The target was a peptidase A2 domain-containing protein from the wasp Nasonia vitripennis, or possibly one domain of it. The binding site was largely helical, with a hydrophobic surface bordered by charged residues and loops. Binding was judged throughout from computed structures, and neither the structures nor the outcomes were measured.

Target sequence: MIESGADTSLVAAADRARIIPNDGLLDTFAICMLKKYNILHKDGSVNQDHDSYTIFSDNPDVYRISERCKAKIGKDAGETARKIMNCFAEDGDSLLPYSTHPPPTPC

Starting design, a 90-residue minibinder: MSKSSRKRSLKLERMNLQWRAMRVAVVIKRMQPGISEERFKRLVLNFGRSVFADFLKEYREENGMSKETAELALAEFMADLDSGLDMVFN

Structure prediction before any mutation:
């Protein structure tokens, strides 16, 4: 049996910290995820064709959230992706049915 | 339990939970800079699995998702998270 009390405490403390690193460490992941859901084009620019997004269903509230969050523009694709991801997380009470569009290939 | 309220988005919540797990990963690295890759991945993957599995349990109750579909969604979530941890650890 593995004792995990210190592990549980470390993870819980990390989760509670709410630190949003601003050093670009998560930018590559954010870009990859947003491209996976077709929110970013392959070149890193924001996709303006909302009907092609694979993350959203026909739920109007999620469409409204995506409109607000995709307006977060940074100085480059990395900053833009991080801002968009953080914006969606701030609206984390969103509830929508599962989309029938499969996700693209894993990052 | 749900009435006519809007249902949760599987893809949106998946994305948000992966983002949350990745932020946890960054904080763990900062708190323990010498952490081994094995322990780092184990901690974050276990956290991510737990939070997404809990979400899927609720989601299945509300939406009638099959067990097989939920298992596939979890596997995809874990694969993406594992790939993201490679980006952060190195």
């Amino acid at each position: 049996m593995i004792e995990s009390g210190a592990d549980t405490s470390l993870v819980a403390a990390a989760d509670r910290a709410r630190i949003i690193p601003n050093d670009g460490l998560l930018d590559t992941f954010a870009i990859c995820m947003l491209k996976k859901y077709n929110i970013l084009h392959k070149d890193g620019s924001v996709n303006q064709d909302h009907d092609s997004y694979t993350i959203f269903s026909d739920n109007p509230d999620v469409y409204r959230i995506s409109e607000r969050c995709k307006a977060k523009i940074g100085k480059d694709a990395g900053e833009t992706a991080r801002k968009i991801m953080n914006c969606f997380a701030e609206d984390g009470d969103s509830l929508l049915p599962y989309s029938t569009h499969p996700p693209p290939t894993p990052c | 339990m749900s009435k006519s309220s809007r249902k949760r988005s599987l893809k949106l919540e998946r994305m948000n939970l992966q983002w949350r797990a990745m932020r946890v990963a960054v904080v763990i690295k900062r708190m323990q800079p010498g952490i081994s890759e094995e322990r780092f991945k184990r901690l974050v993957l276990n956290f991510g699995r737990s939070v997404f599995a809990d979400f899927l349990k609720e989601y299945r109750e509300e939406n009638g998702m099959s067990k097989e579909t939920a298992e596939l969604a979890l596997a995809e979530f874990m694969a993406d998270l594992d790939s993201g941890l490679d980006m952060v650890f190195n």

In the starting model, the binder's first helix supplied most of the interface. Its Leu12 and Met15 lay against target Ile55 and Phe88, while Trp19 packed among target Leu26, Phe29, Ala30 and Met85 and hydrogen-bonded to Asn86. The second helix met target Asp7, Val11 and Asp15, and the third reached Phe29 and Lys36. Each mutant was compared with its parent, the best design up to that point.

In the computational screen, S9I was predicted to leave binding about unchanged. Binder Ser9, in the loop before the first helix, had hydrogen-bonded to the backbone of target Ile55. Isoleucine has no hydroxyl and packed on target Leu96 instead, so a nonpolar contact may have offset the lost bond. The starting design remained the parent.

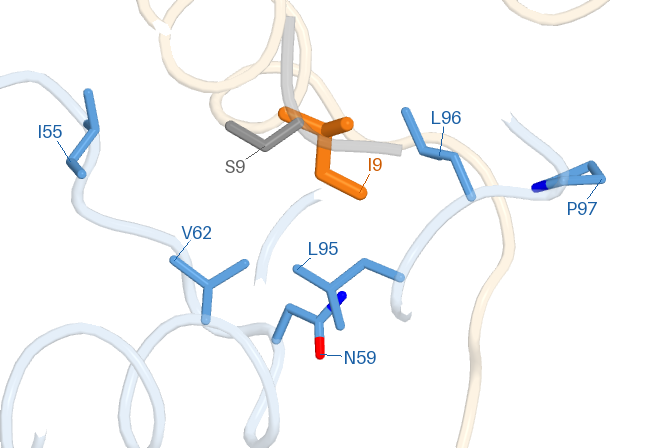
S9I is shown near target Ile55, Leu95 and Leu96, with the old side chain gray, the new one orange and target residues blue. In every panel, a dashed line is a polar contact in that particular model; the discussion ignores those that don't recur across predictions.

The predicted effect of R8Y was neutral. In the same loop, binder Arg8 and its tyrosine replacement both packed on target Leu95, suggesting that a ring could stand in for arginine's aliphatic stem. Binder Arg23 gained a salt bridge to target Asp93, but the change was not kept.

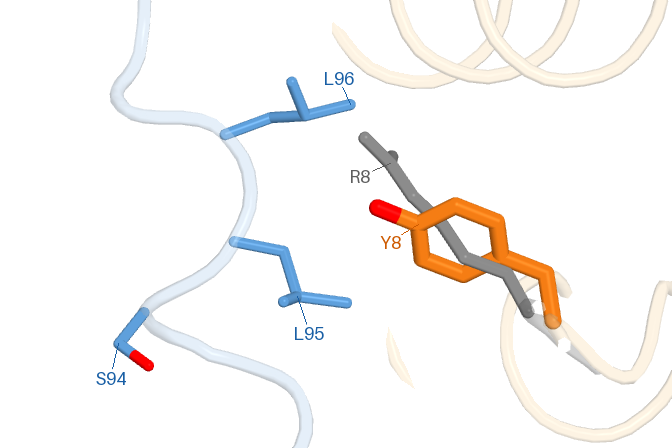
R8Y is shown beside target Ser94, Leu95 and Leu96.

The R23P/D80S mutant was set against the parent, and its modelled binding was inferior. Binder Arg23, in the first helix, had only grazed the target, whereas proline packed on target Ile20 and Leu26. In the third helix, serine gave up the salt bridge from Asp80 to target Lys36. Proline lacks the amide hydrogen that a helix needs and may have strained the backbone, although the two changes were not separated. Both were discarded.

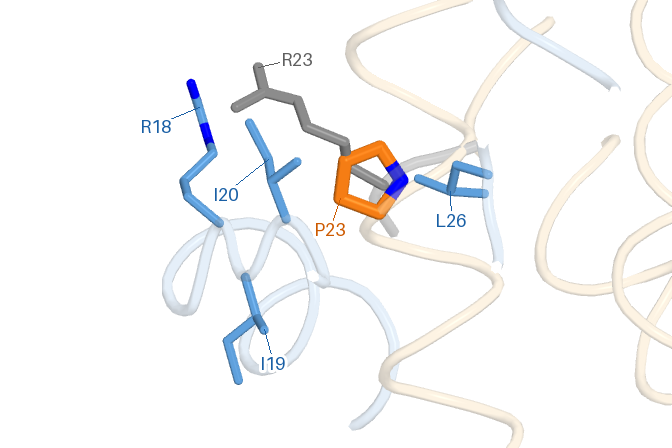
R23P is shown with target Arg18, Ile19, Ile20 and Leu26.

With F47Y, predicted affinity was essentially preserved. Binder Phe47, in the second helix, had packed on target Val11 and Asp15. Tyrosine kept this packing and added a hydrogen bond to Asp15, and the binder shifted on the target. The new bond may only have repaid the cost of removing water from the two polar groups. The parent was retained.

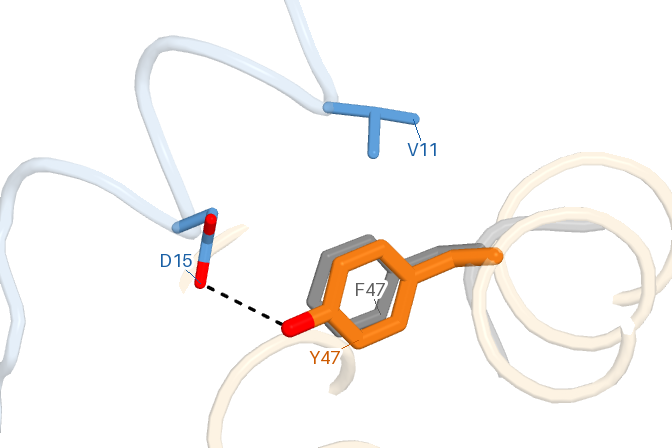
F47Y is shown next to target Val11 and Asp15.

According to the model, D80M probably left recognition of the target intact. Methionine replaced the salt bridge to target Lys36 with packing on Phe29, Met33 and Lys36. This edge of the site thus appeared to accept either a complementary charge or a flexible nonpolar chain. Asp80 stayed in place.

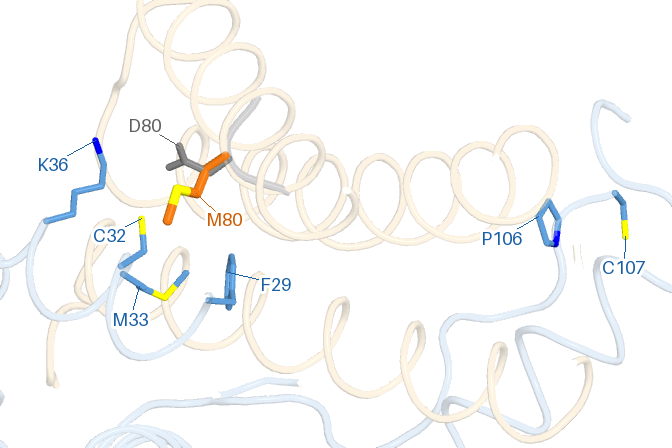
D80M is shown with target Phe29, Met33 and Lys36.

R23Q was predicted to make little difference to binding. Like arginine, glutamine made only glancing contact, here with target Ile20, Leu26 and Asn86. A positive charge at binder position 23 therefore seemed dispensable in this parent when the replacement was neutral and suited to a helix. The change was not adopted.

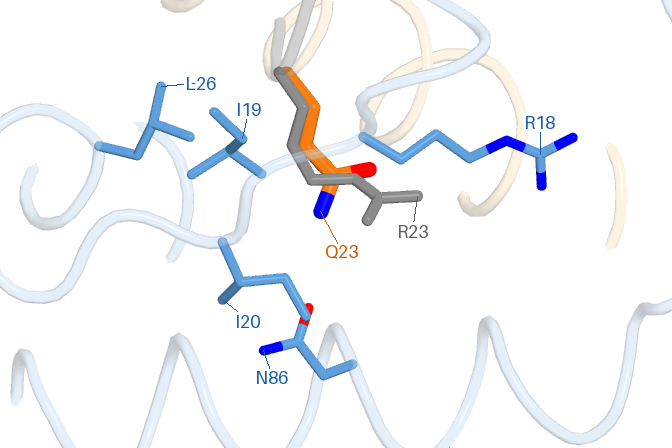
R23Q is shown near target Ile20, Leu26 and Asn86.

Judged against the parent, the computed effect of Q18M was neutral. Binder Gln18, in the first helix, had brushed target Phe29 and Met33, and methionine packed on both. However, binder Ser9 lost its hydrogen bond, Lys11 its packing on target Tyr37, and Trp19 its packing on Asn86. These losses may have cancelled the gain, and the parent stood.

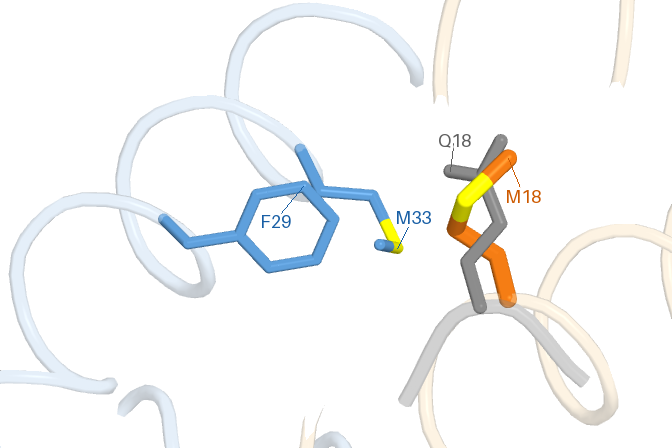
Q18M is shown facing target Phe29 and Met33.

The R42E mutant was indistinguishable from the parent in predicted binding. Binder Arg42, in the second helix, had formed a salt bridge with target Asp7, whereas glutamate found no stable partner. The charge reversal may have been tolerated because binder Arg39 also paired with Asp7. Arg42 was retained.

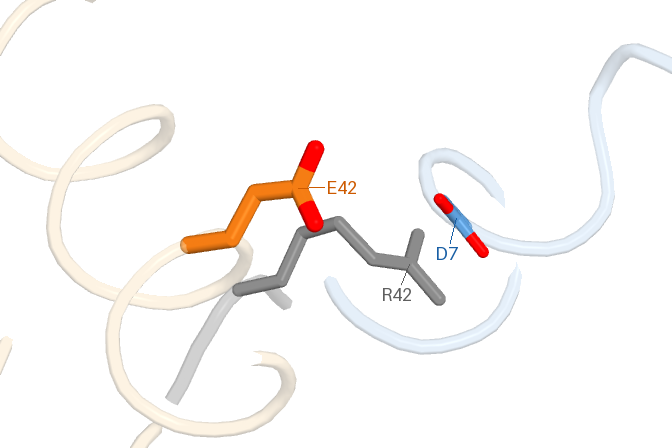
R42E is shown with target Asp7.

When S9G and Q18L were combined, modelled affinity held about level. Glycine removed the hydrogen bond to the target Ile55 backbone, and leucine packed on target Met33. As in the single mutants at these positions, losing that bond had no evident cost and adding packing no evident benefit. Neither change was carried forward.

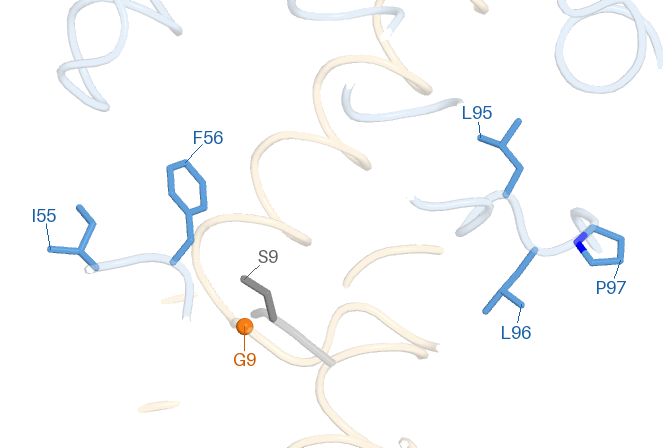
S9G is shown near target Ile55, Phe56 and Leu96.

The model indicated that K11S probably enhanced recognition of the target. Binder Lys11, near the start of the first helix, had packed on target Tyr37 and Ile55 and hydrogen-bonded to the backbone of Thr54. Serine kept only the Ile55 contact, so added contacts at this position could not explain the gain. A small, uncharged residue may have been easier to accommodate there than a long, charged one. This mutant became the parent.

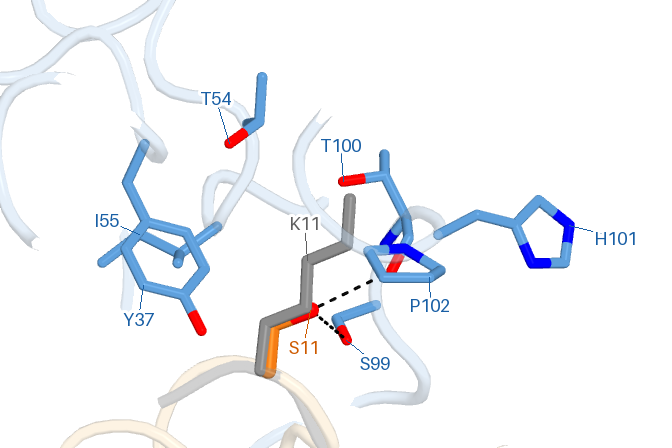
K11S is shown with target Tyr37, Thr54 and Ile55.

In the screen, R23D was predicted to weaken binding severely. Arginine had touched the target only lightly, but with aspartate the binder could not be placed reliably, so its contacts were unknown. Because glutamine had been tolerated in the earlier parent, loss of positive charge seemed an insufficient explanation. Aspartate favors helices poorly and may also have been repelled by acidic target residues such as Asp93. The change was rejected.

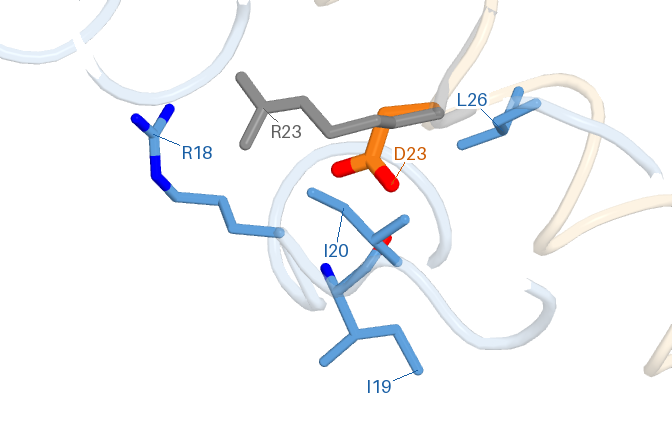
R23D, laid onto the earlier design's pose, is shown with target Arg18, Ile19, Ile20 and Leu26.

The predicted effect of N16A with D80Q was a reduction in binding. Alanine, in the first helix, packed on target Ala89, which Asn16 had only skimmed. Glutamine exchanged the Lys36 salt bridge for packing on target Met33, Pro106 and Cys107 and a hydrogen bond to the Cys107 backbone. Contacts with a potentially mobile chain end may have been worth little, but neither change could be singled out. Both were dropped.

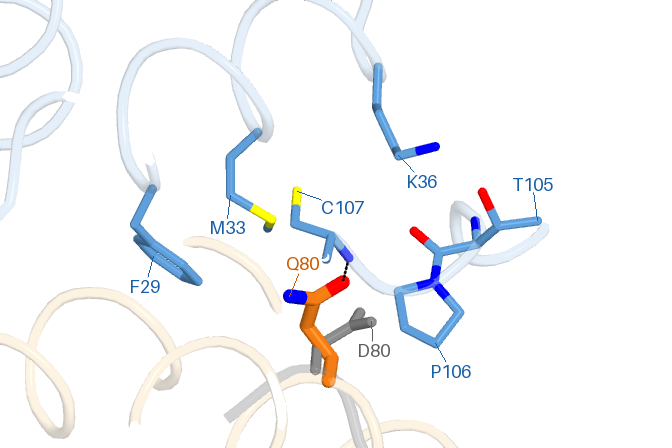
D80Q is shown with target Met33, Lys36, Pro106 and Cys107.

Compared with the parent, the L12V/N46Q mutant was computed to bind less well. Binder Leu12 had packed on target Phe88 and Leu96 in this parent, and the shorter valine lost Phe88 while touching Ser94 and Leu96. In the second helix, glutamine lost the hydrogen bond that Asn46 had made to target Glu3. Poorer filling of the hydrophobic surface was a plausible cause, but it was not isolated. The K11S design remained the parent.

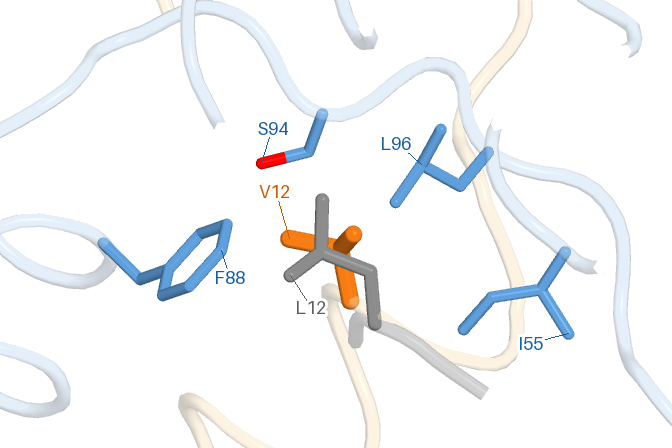
L12V is shown with target Phe88, Ser94 and Leu96.

With R6S and N46D, predicted affinity climbed. In the N-terminal loop, Arg6 had only grazed target Asp93 in this parent, and serine barely reached Asn59. Aspartate at position 46 lost the Glu3 hydrogen bond and made no lasting contact. Elsewhere, binder Ser11 gained packing on target Tyr37 and Arg23 formed a salt bridge with Asp93, while Trp19 lost contact with Arg82. The benefit may therefore have been indirect, and it could not be assigned to either change. Both joined K11S in the new parent.

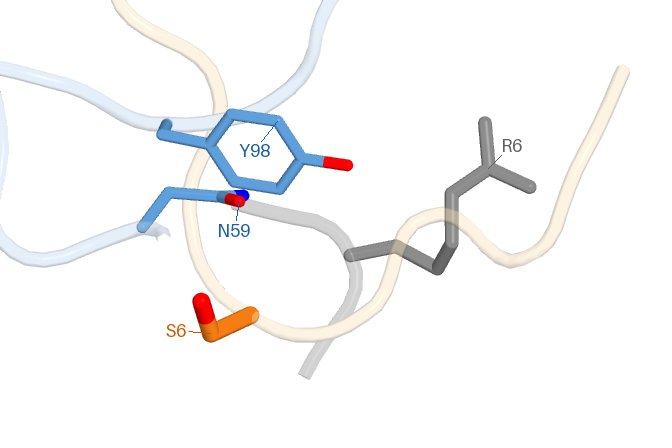
R6S is shown near target Asn59 and Tyr98, with the old binder laid onto the new pose.

Per the model, E76S probably impaired recognition of the target. Neither glutamate nor serine at this third-helix position made a persistent target contact, leaving no direct explanation. Binder Ser11 lost its packing on target Tyr37, and Arg23 its hydrogen bond to the Ile19 backbone. Serine favors helices less than glutamate does and may have unsettled the binder's fold. Glu76 was kept.

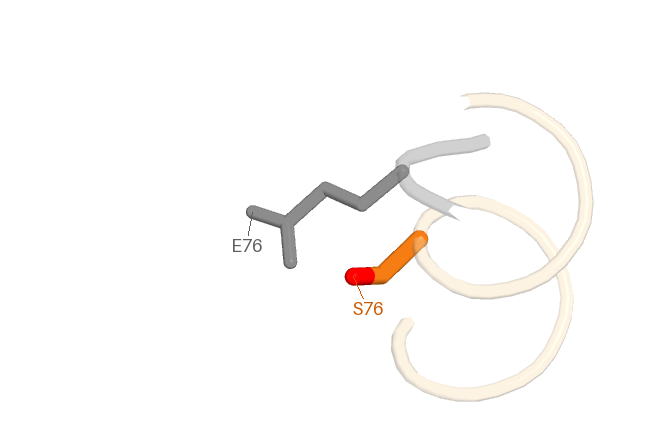
E76S is shown with no target residue close enough to be drawn.

S6R together with E76S was predicted to weaken binding. The restored Arg6 formed a salt bridge with target Asp61, while Ser76 remained out of contact, and the same Tyr37 and Ile19 interactions were lost. Since E76S alone had also been unfavorable, the result showed only that arginine did not rescue it. The parent was unchanged.

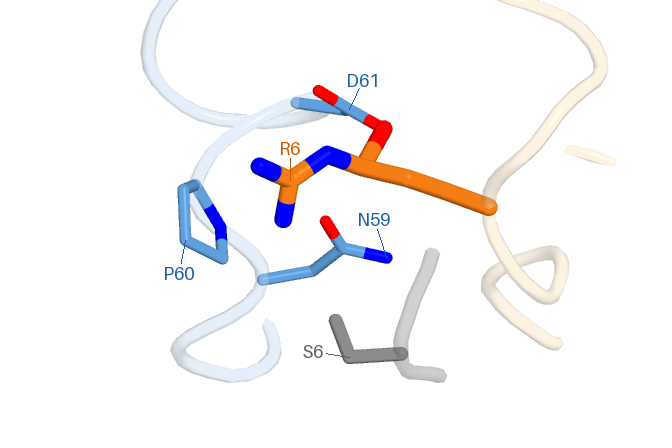
S6R is shown near target Asn59, Pro60 and Asp61, with the old binder laid onto the new pose.

Relative to the parent, the modelled effect of V26P was a reduction in binding. Binder Val26, in the first helix, had packed on target Ile19, Leu25 and Leu26, whereas proline met Pro21 and Leu25. Binder Arg23, one turn away, lost both its packing and its hydrogen bond to target Ile19, consistent with proline distorting the helix. The change was discarded.

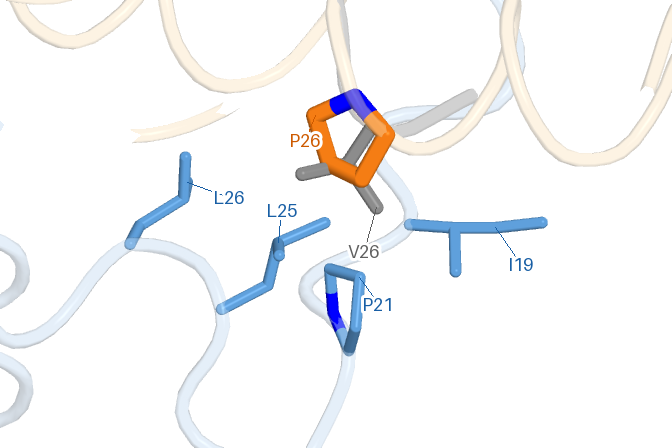
V26P is shown with target Ile19, Pro21, Leu25 and Leu26.

The R14M/R30H mutant was predicted to bind about as well as the parent. Both first-helix arginines had been marginal in this parent, Arg14 near target Tyr37 and Arg30 near Ile19 and Asp23. Methionine made no steady contact, while histidine packed on target Pro21. The binder shifted, and its N-terminal residues gained contacts with target Leu95 and Leu96 as Leu12 lost Val62 and Trp19 lost Pro21. These exchanges may have balanced, and neither change was kept.

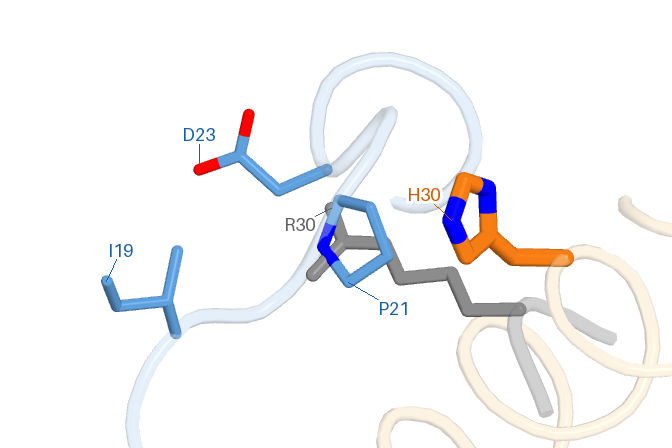
R30H is shown with target Ile19, Pro21 and Asp23.

The best design overall carried R6S, K11S and N46D. It was predicted to bind better than the starting design, and its interface was modelled with confidence.

Final sequence: MSKSSSKRSLSLERMNLQWRAMRVAVVIKRMQPGISEERFKRLVLDFGRSVFADFLKEYREENGMSKETAELALAEFMADLDSGLDMVFN

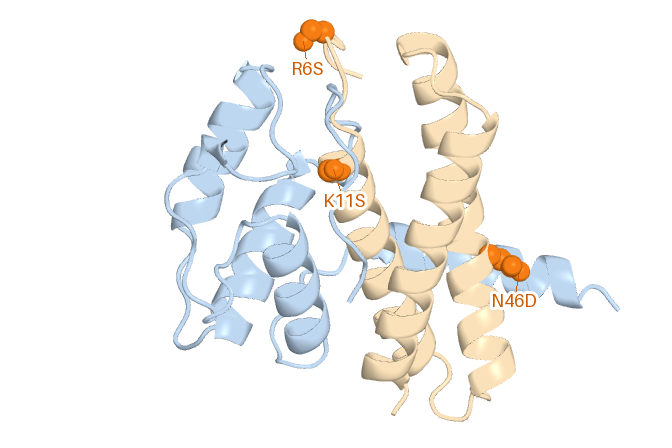
The final complex is shown with the target pale blue, the binder pale orange and side chains that differ from the start as orange spheres.

The predictions favored a binder that laid an unbroken, largely nonpolar helical face across this target. Binder Leu12 and Met15 covered target Ile55 and Phe88, Trp19 and Met22 covered Leu26 and Phe29, and Val24, Val26, Val27, Ile28 and Met31 extended the surface toward Ile19, Ala14 and Leu10. Binder Leu43 and an aromatic residue at position 47 covered target Val11, while Arg20, Arg39 and Asp80 paired with target Asp15, Asp7 and Lys36. Most of these positions were never varied, so their importance was inferred from contacts alone.

The predictions also favored serine over lysine at binder position 11, Ser6 and Asp46 as a pair, arginine or a neutral glutamine at 23, and glutamate over serine at 76. They disfavored aspartate at 23 most strongly, along with proline at 26 and, less certainly, proline at 23 and a shorter side chain at 12. Extra packing or hydrogen bonding at positions 9, 18, 47 and 80 brought no predicted gain, so an added contact was not in itself a reason to keep a change.